# Reshaping a minibinder for nitrogen regulatory protein P-II

The target is nitrogen regulatory protein P-II from a hydrothermal vent metagenome. Its site combines an exposed strand edge, a sheet face bearing hydrophobic and basic side chains, and a long loop.

Target sequence: MKLIRCYTRAENLDNIREKLFEAGAPGMSVMDALGIGKPLSQVEATGSDDASYLPQFKKRIMIEVAVDDKDCDDLVATLAEVCRTGSLGDGKIFIIPLDDAVRVRTGERGTQSLY

Starting binder, 69 residues: SSFEDLSEETLAALRFIAELALSGEMEVLTDDDGDVWLFIKKNGGLYVFEFSKEEYEKFKEMEEELKKQ

This is the structural model for those sequences.
């Protein structure tokens, strides 16, 4: 079992939702995020011409999908295709191993609990 | 100390991020390029930082310095 964690531009949400359902994703969760990439490089590049020297957060989303190992690669490819523009800010997809999962309603365990 | 060559602006940014990490719940993930990602939950918010390896090393030093206080 894998947890797919996709961190990307907030405007990708509708497309991600559509494409993941088309690809057979069993479900997803979405969290709003505030993010900064390479924050010390940003401060150094801004210099002293900005009265605010704290890093500026950008609106992002983080989507998580838990799936069986056999379904992981296809969903990762789908997410990458939806999110890719070739520019900075496209995001990152993490693939995180899961030891187990439990459906709260029924007590089902393992991959059966995901679908 | 590794902080002596850093501008006041850089130190302030570094301290802000380290204070946020210490006051929240943090998960750390490393990618294949060696970049380090911090996922920090605090007060119902999610804050995500993408660090270079060098930035993460400075962050860890600041985090340790703040723990001594």
């Amino acid at each position: 079992m894998k947890l797919i964690r996709c961190y990307t531009r907030a405007e990708n949400l509708d497309n991600i939702r559509e494409k993941l359902f088309e690809a057979g994703a069993p479900g997803m969760s979405v969290m709003d995020a505030l993010g900064i990439g390479k924050p010390l490089s940003q401060v150094e590049a801004t210099g002293s011409d900005d009265a605010s020297y704290l890093p500026q957060f950008k609106k992002r989303i983080m989507i998580e999908v838990a799936v069986d190992d056999k379904d992981c690669d296809d969903l990762v490819a789908t997410l990458a295709e939806v999110c890719r523009t070739g520019s900075l800010g496209d995001g990152k997809i993490f693939i995180i191993p899961l030891d187990d999962a439990v459906r709260v309603r029924t007590g089902e365990r393992g991959t059966q609990s995901l679908y | 100390s590794s902080f002596e060559d850093l501008s006041e602006e850089t130190l302030a940014a570094l301290r802000f991020i380290a204070e946020l990490a210490l006051s929240g719940e943090m998960e750390v993930l490393t990618d294949d390029d060696g970049d380090v990602w911090l996922f920090i939950k605090k007060n119902g918010g999610l804050y995500v930082f993408e660090f270079s390896k060098e930035e993460y090393e400075k962050f860890k030093e600041m985090e340790e310095e703040l723990k001594k206080q």

The binder's third strand pairs with the target's backbone at L34, I36 and K38, while its helices meet the loop. All complexes here are computer models, so every outcome is predicted rather than measured. Each mutant is compared with the parent sequence, the best design so far, and its edits are carried forward only where stated.

## Mutant 1

Q: Binder E50, in the third strand, forms a salt bridge with target K38. Does E50->I lose or gain predicted affinity?

A: It gains predicted affinity and becomes the parent sequence. I50 gives up the salt bridge but keeps its backbone hydrogen bonds to target I36 and K38 and rests against G37. Binder D33 also pairs with target K92. A β-branched side chain suits a strand and may steady the backbone pairing.

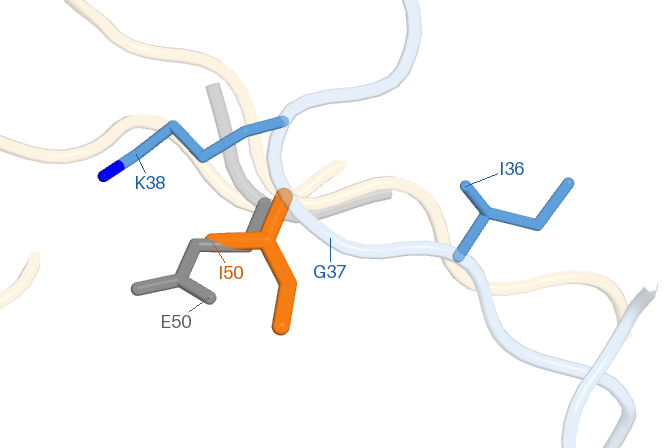
E50->I beside target I36, G37 and K38, with the old side chain gray, the new one orange and target residues blue. Each close-up shows one of several predicted models, with close polar atoms joined by dashes; the text counts only contacts that most of the models share.

## Mutant 2

Q: Binder D35 pairs with target K38, while V48 touches target Y7 from the paired strand. With D35->Y and V48->R, does the binder hold on as well?

A: No, predicted binding is far weaker, and no reliable pose emerges. Arginine may be too long and polar for the valine's place, though the charge removed at position 35 could also matter.

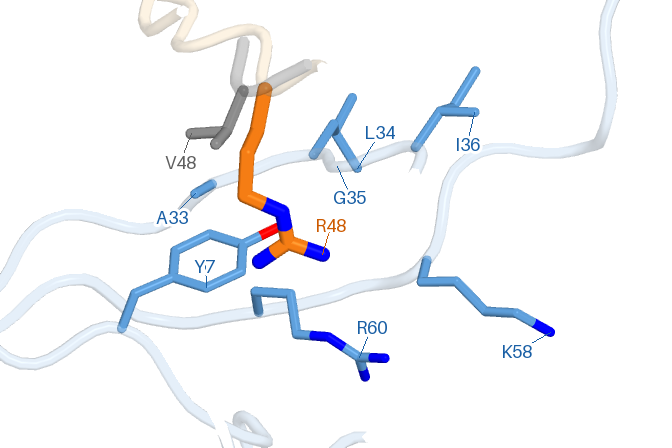
V48->R laid onto the earlier pose, near target Y7, L34 and I36.

## Mutant 3

Q: Binder F16 touches target L54, E27 pairs with target R5, L29 meets target F94, and F49 meets target I36 and F57. How is binding affected by F16->L, E27->R, L29->F and F49->Y?

A: Very negatively, in the prediction, and the binder cannot be placed with confidence. Repulsion between the new arginine and target R5 is plausible, but the four edits cannot be separated.

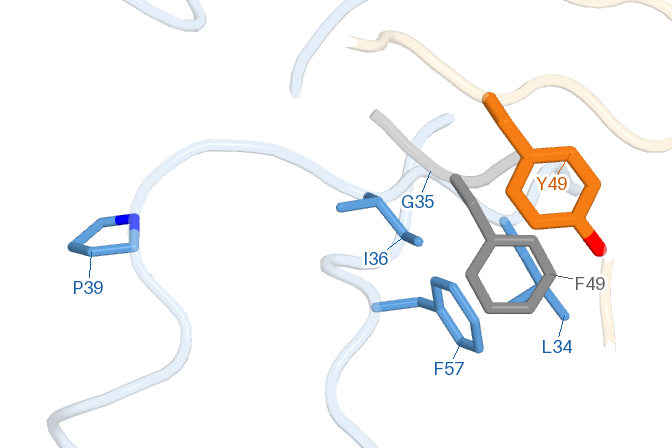
F49->Y near target I36, P39 and F57.

## Mutant 4

Q: Binder E9 grazes the target's loop, L14 touches target L40, D35 pairs with target K38, and L46 covers target M31, A33 and M62. How do E9->N, L14->I, D35->E and L46->M change binding?

A: They sharply erode predicted binding. N9 reaches target Y53, but I14 only brushes target L40, E35 lacks the salt bridge, and M46 misses target M62. Even conservative swaps alter shape and reach, and these losses may add up.

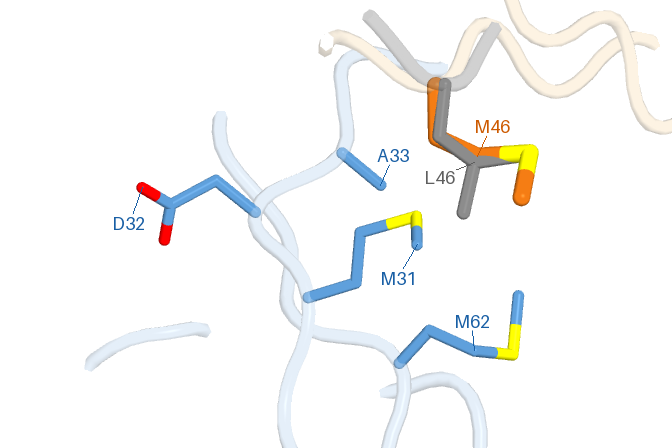
L46->M near target M31, A33 and M62.

## Mutant 5

Q: Binder L6 grazes target E44, and E55, in the second helix, hydrogen-bonds to the backbone of target L40 and S41. Is affinity lost or gained with L6->K and E55->V?

A: Much predicted affinity is lost. The pose shifts, K6 finds no lasting partner, and V55 retains only contact with target L40. Valine's side chain cannot hydrogen-bond, which probably frees the target's loop.

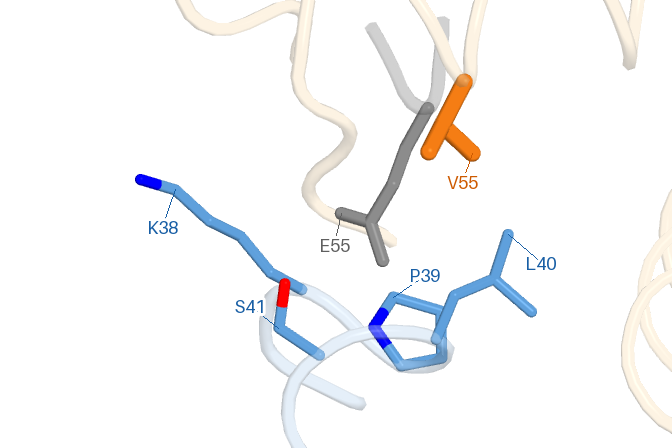
E55->V near target K38, L40 and S41.

## Mutant 6

Q: Binder I50 lies against target G37, and F51 against target P39. Does the grip hold up with I50->E and F51->L?

A: No, the modelled grip is weaker. E50 touches target K38 but lacks the backbone hydrogen bond to it, and L51 moves to target L40. The end of the strand pairing may be fraying.

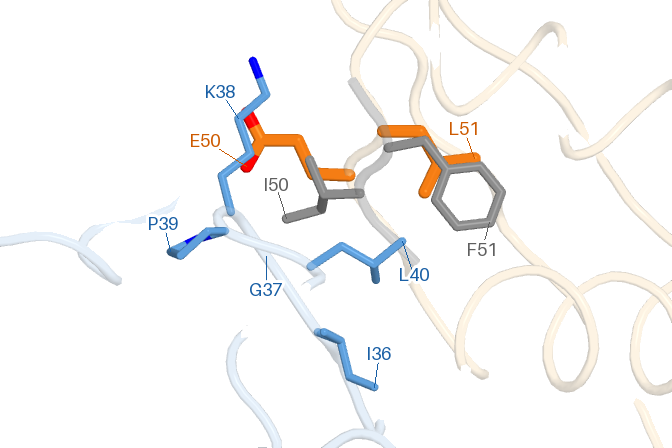
I50->E and F51->L along target I36 to L40.

## Mutant 7

Q: Binder A13, in the first helix, touches target L54, and L29, in the first strand, touches target F94. How do A13->P and L29->M affect binding?

A: Negatively, by prediction. P13 meets target P55 and M29 adds target I96, but binder E55 loses its hydrogen bond to target S41. Proline lacks the backbone NH that a helix uses, so strain may outweigh the new contacts.

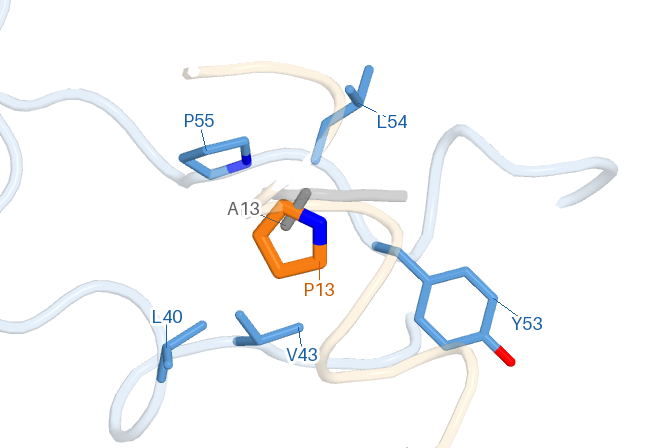
A13->P near target Y53, L54 and P55.

## Mutant 8

Q: Binder E9 only skims target V43, S48 and Y53, while A13 sits against target L54. What do E9->N and A13->I do to binding?

A: They boost predicted binding, and both enter the parent sequence. N9 hydrogen-bonds to the backbone of target S48, D49 and D50, while I13 makes only light contacts. A neutral amide may suit this acidic stretch better than glutamate. Context seems to matter, since N9 makes no such bonds in mutant 4.

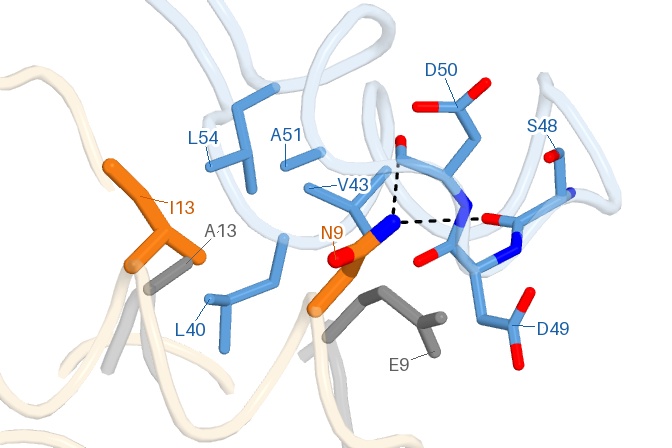
E9->N and A13->I near target S48, D49, D50 and L54.

## Mutant 9

Q: Binder F16 and Y47 both touch target F57, and Y47 also meets target L34. Do F16->L and Y47->E raise or lower affinity?

A: They lower predicted affinity greatly. The binder shifts, L16 has no stable contact, and E47 keeps target F57 but loses L34. The two rings probably cover this hydrophobic patch better than smaller or charged groups can.

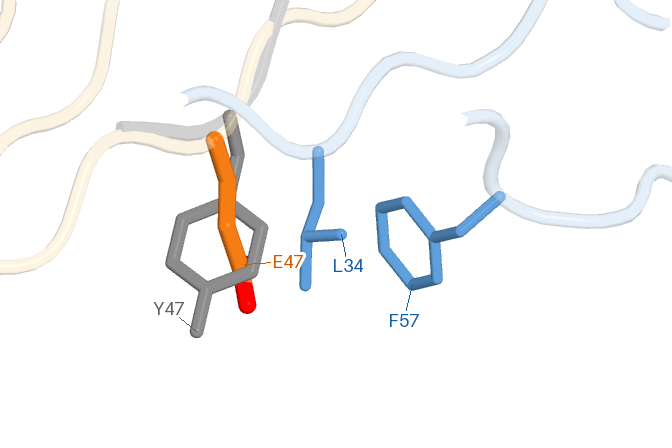
Y47->E beside target L34 and F57.

## Mutant 10

Q: Binder D32 pairs with target K92, Y47 and F49 touch target F57, and E55 bonds to the target's loop backbone. Does the binder hold on as well after D32->S, Y47->R, F49->N and E55->L?

A: No, it is predicted to hold far less well, and its placement is uncertain. Removing aromatic and polar anchors together is a likely cause, though no single edit can be blamed.

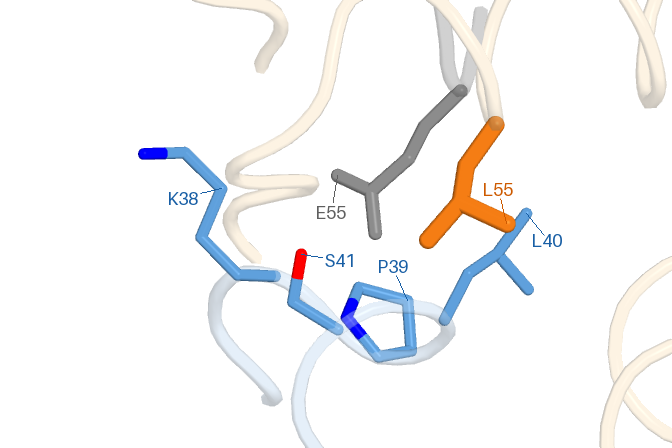
E55->L laid onto the earlier pose, near target K38, L40 and S41.

## Mutant 11

Q: Binder L38, in the second strand, has no regular target partner, while I50 pairs with the backbone of target I36 and K38. How is binding affected by L38->I and I50->E?

A: Predicted binding suffers badly. Neither new residue keeps a stable target contact, and binder N9 loses its bonds to target S48 and D49. This again suggests that isoleucine at 50 supports the pairing, although I38 might also disturb the binder's fold.

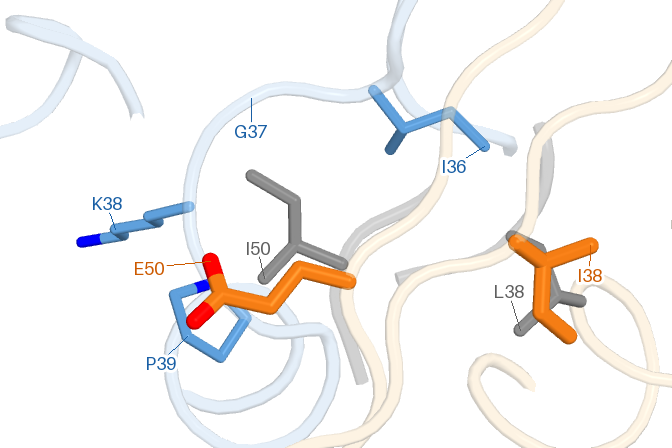
I50->E and L38->I with target I36 to P39.

## Mutant 12

Q: Binder I17, in the first helix, rests on target P39. How does I17->R change binding?

A: It severely erodes predicted binding. R17 only grazes target G37 and K38, and binder N9 lets go of target S48 and D49. This lone edit suggests that the position needs a nonpolar side chain, and a positive charge near target K38 may add to the cost.

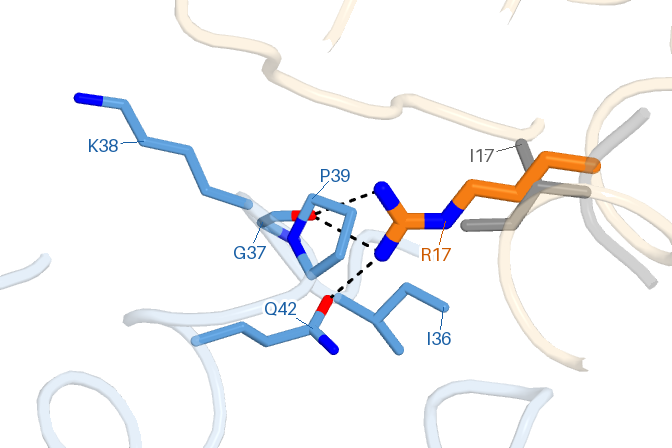
I17->R near target G37, K38 and P39.

## Mutant 13

Q: Binder N9 bonds to the target's backbone from S48 to D50, and F39, in the second strand, nestles against target R5, M62 and F94. Is affinity gained or lost with N9->F and F39->D?

A: Predicted affinity falls steeply, with no dependable pose. Phenylalanine cannot replace the amide's hydrogen bonds, and aspartate puts a charge on a largely hydrophobic patch. Either could be responsible.

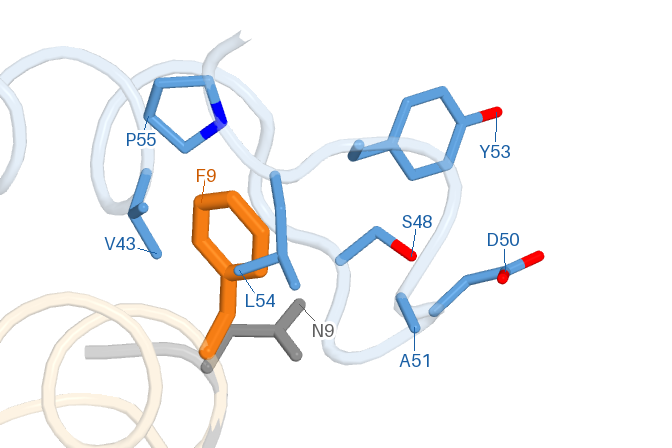
N9->F laid onto the earlier pose, near target S48, D50 and Y53.

## Mutant 14

Q: Binder S7 skims target V43, while L14, F16 and I50 touch target L40, F57 and G37, respectively. Is the hold as good with S7->D, L14->R, F16->Y and I50->E?

A: No, the computed hold is far weaker. Y16 keeps its partner and E50 its backbone bonds, but D7 is disengaged, R14 scarcely reaches target L40, and binder N9 loses bonds to the loop. A looser loop contact may explain the drop.

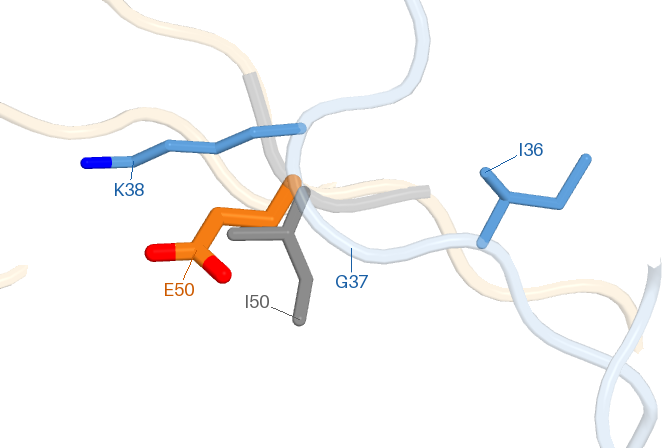
I50->E beside target I36, G37 and K38.

## Mutant 15

Q: Binder Y47 touches target L34 and F57, and V48 touches target Y7. What effect do Y47->H and V48->L have on binding?

A: A strongly negative one, in the model. The backbone bonds at position 48 survive, but H47 loses target L34, L48 loses target Y7, and binder D32 parts from target K92. Strand pairing apparently needs well-fitted side chains too.

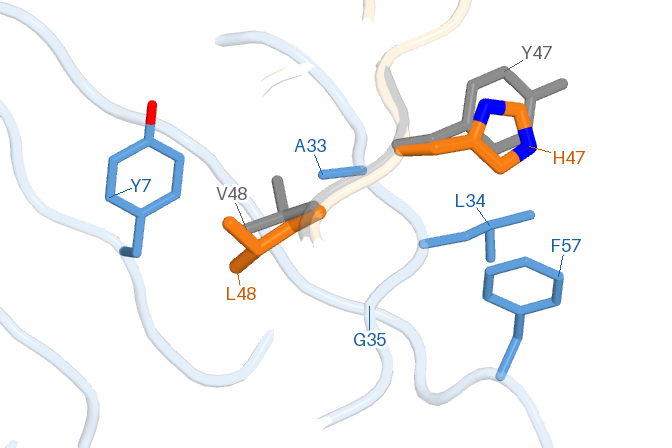
V48->L and Y47->H near target Y7, L34 and F57.

## Mutant 16

Q: Binder A12 and G45 have no consistent target contact, while I17 and F51 both touch target P39. How do A12->R, I17->M, G45->Q and F51->L change binding?

A: They boost predicted binding, and all four join the parent sequence. R12 forms a salt bridge with target D50, bonds to the backbone of G47 and D49, and lies against Y53. Binder M17 and L51 gather on target L40, and Q45 touches target L34. Charge pairing and hydrophobic packing may both help, but their shares are unknown.

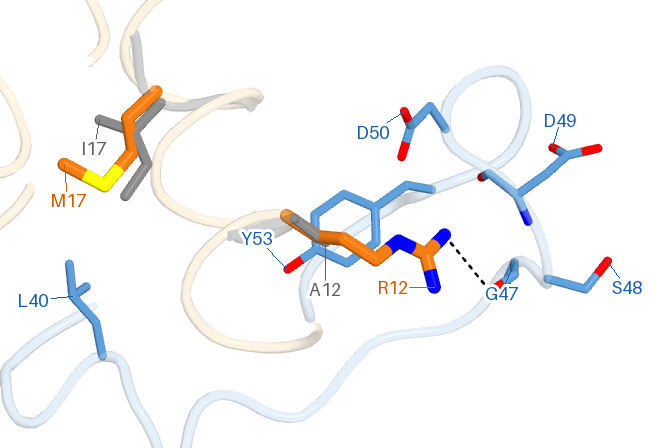
A12->R and I17->M near target L40, D49, D50 and Y53, with the old binder laid onto the new pose.

## Mutant 17

Q: Binder D32 now lacks a steady partner, and L51 touches target L40. Do D32->S and L51->Y add or cost affinity?

A: They cost a great deal of predicted affinity. S32 stays unengaged, Y51 turns to target P39, and binder I13 loses target L40. The bulkier, more polar ring may unsettle the cluster around that leucine.

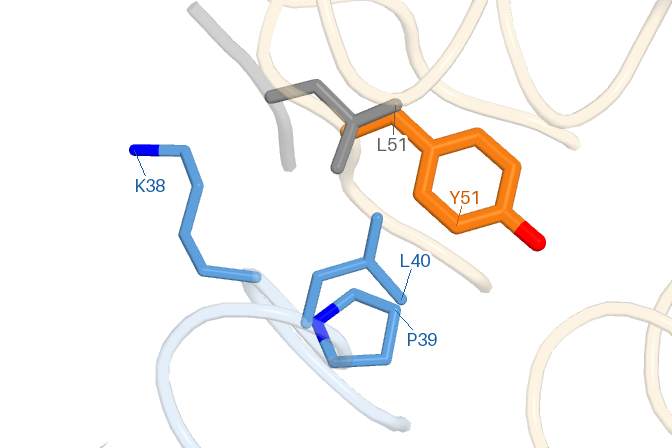
L51->Y near target K38, P39 and L40.

## Mutant 18

Q: Binder F16 now lies against target Y53, P55 and F57. Does the F16->E mutant hold on as well as the parent sequence?

A: No, its predicted hold is far weaker. E16 makes no lasting contact, and binder N9 and I13 lose target V43. A carboxylate is a poor match for three rings, and the phenylalanine probably helps seat the whole helix against the loop.

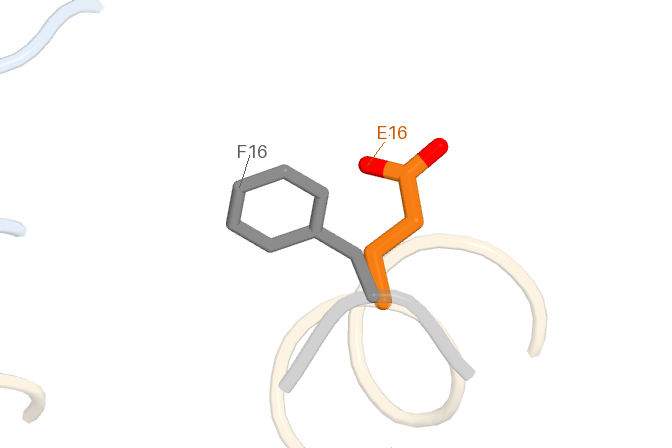
F16->E, with the old binder laid onto the new pose and no target residue close enough to draw.

## What the target wants

The best design is mutant 16, predicted to bind far better than the start, with a confidently modelled interface. It carries E9->N, A12->R, A13->I, I17->M, G45->Q, E50->I and F51->L.

Final sequence: SSFEDLSENTLRILRFMAELALSGEMEVLTDDDGDVWLFIKKNGQLYVFILSKEEYEKFKEMEEELKKQ

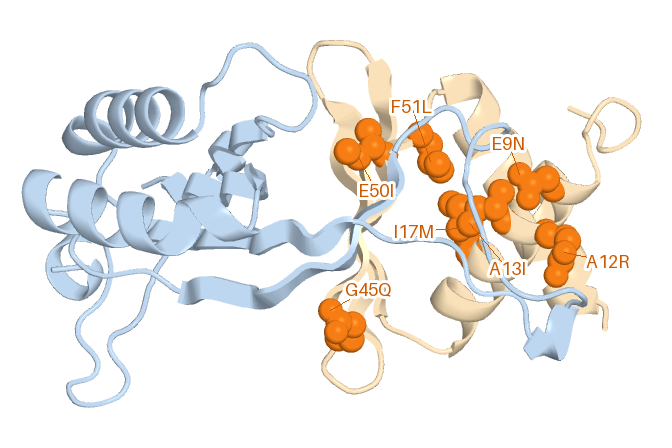
The final complex, with the target pale blue, the binder pale orange and side chains that differ from the start as orange spheres.

The predictions favor a hydrophobic binder strand paired with target L34 to K38, with leucine at 46, aromatics at 47 and 49, and β-branched residues at 48 and 50. Beside it, binder L29, W37 and F39 cover target F94, while acidic side chains meet target R5, K38 and K92.

Against the target's long loop, they favor phenylalanine at binder position 16 and aliphatic side chains at 13, 14, 17 and 51 around target L40. Binder N9, R12 and E55 supply hydrogen bonds to its backbone, and R12 and R15 complement target D50.

They disfavor charge at binder positions 16 and 17 and glutamate at 50, each tested by a single edit. Less certainly, because the edits come in groups, they also disfavor proline in the first helix, larger residues at 48, tyrosine at 51, and the loss of E55 or the aromatics at 39, 47 and 49.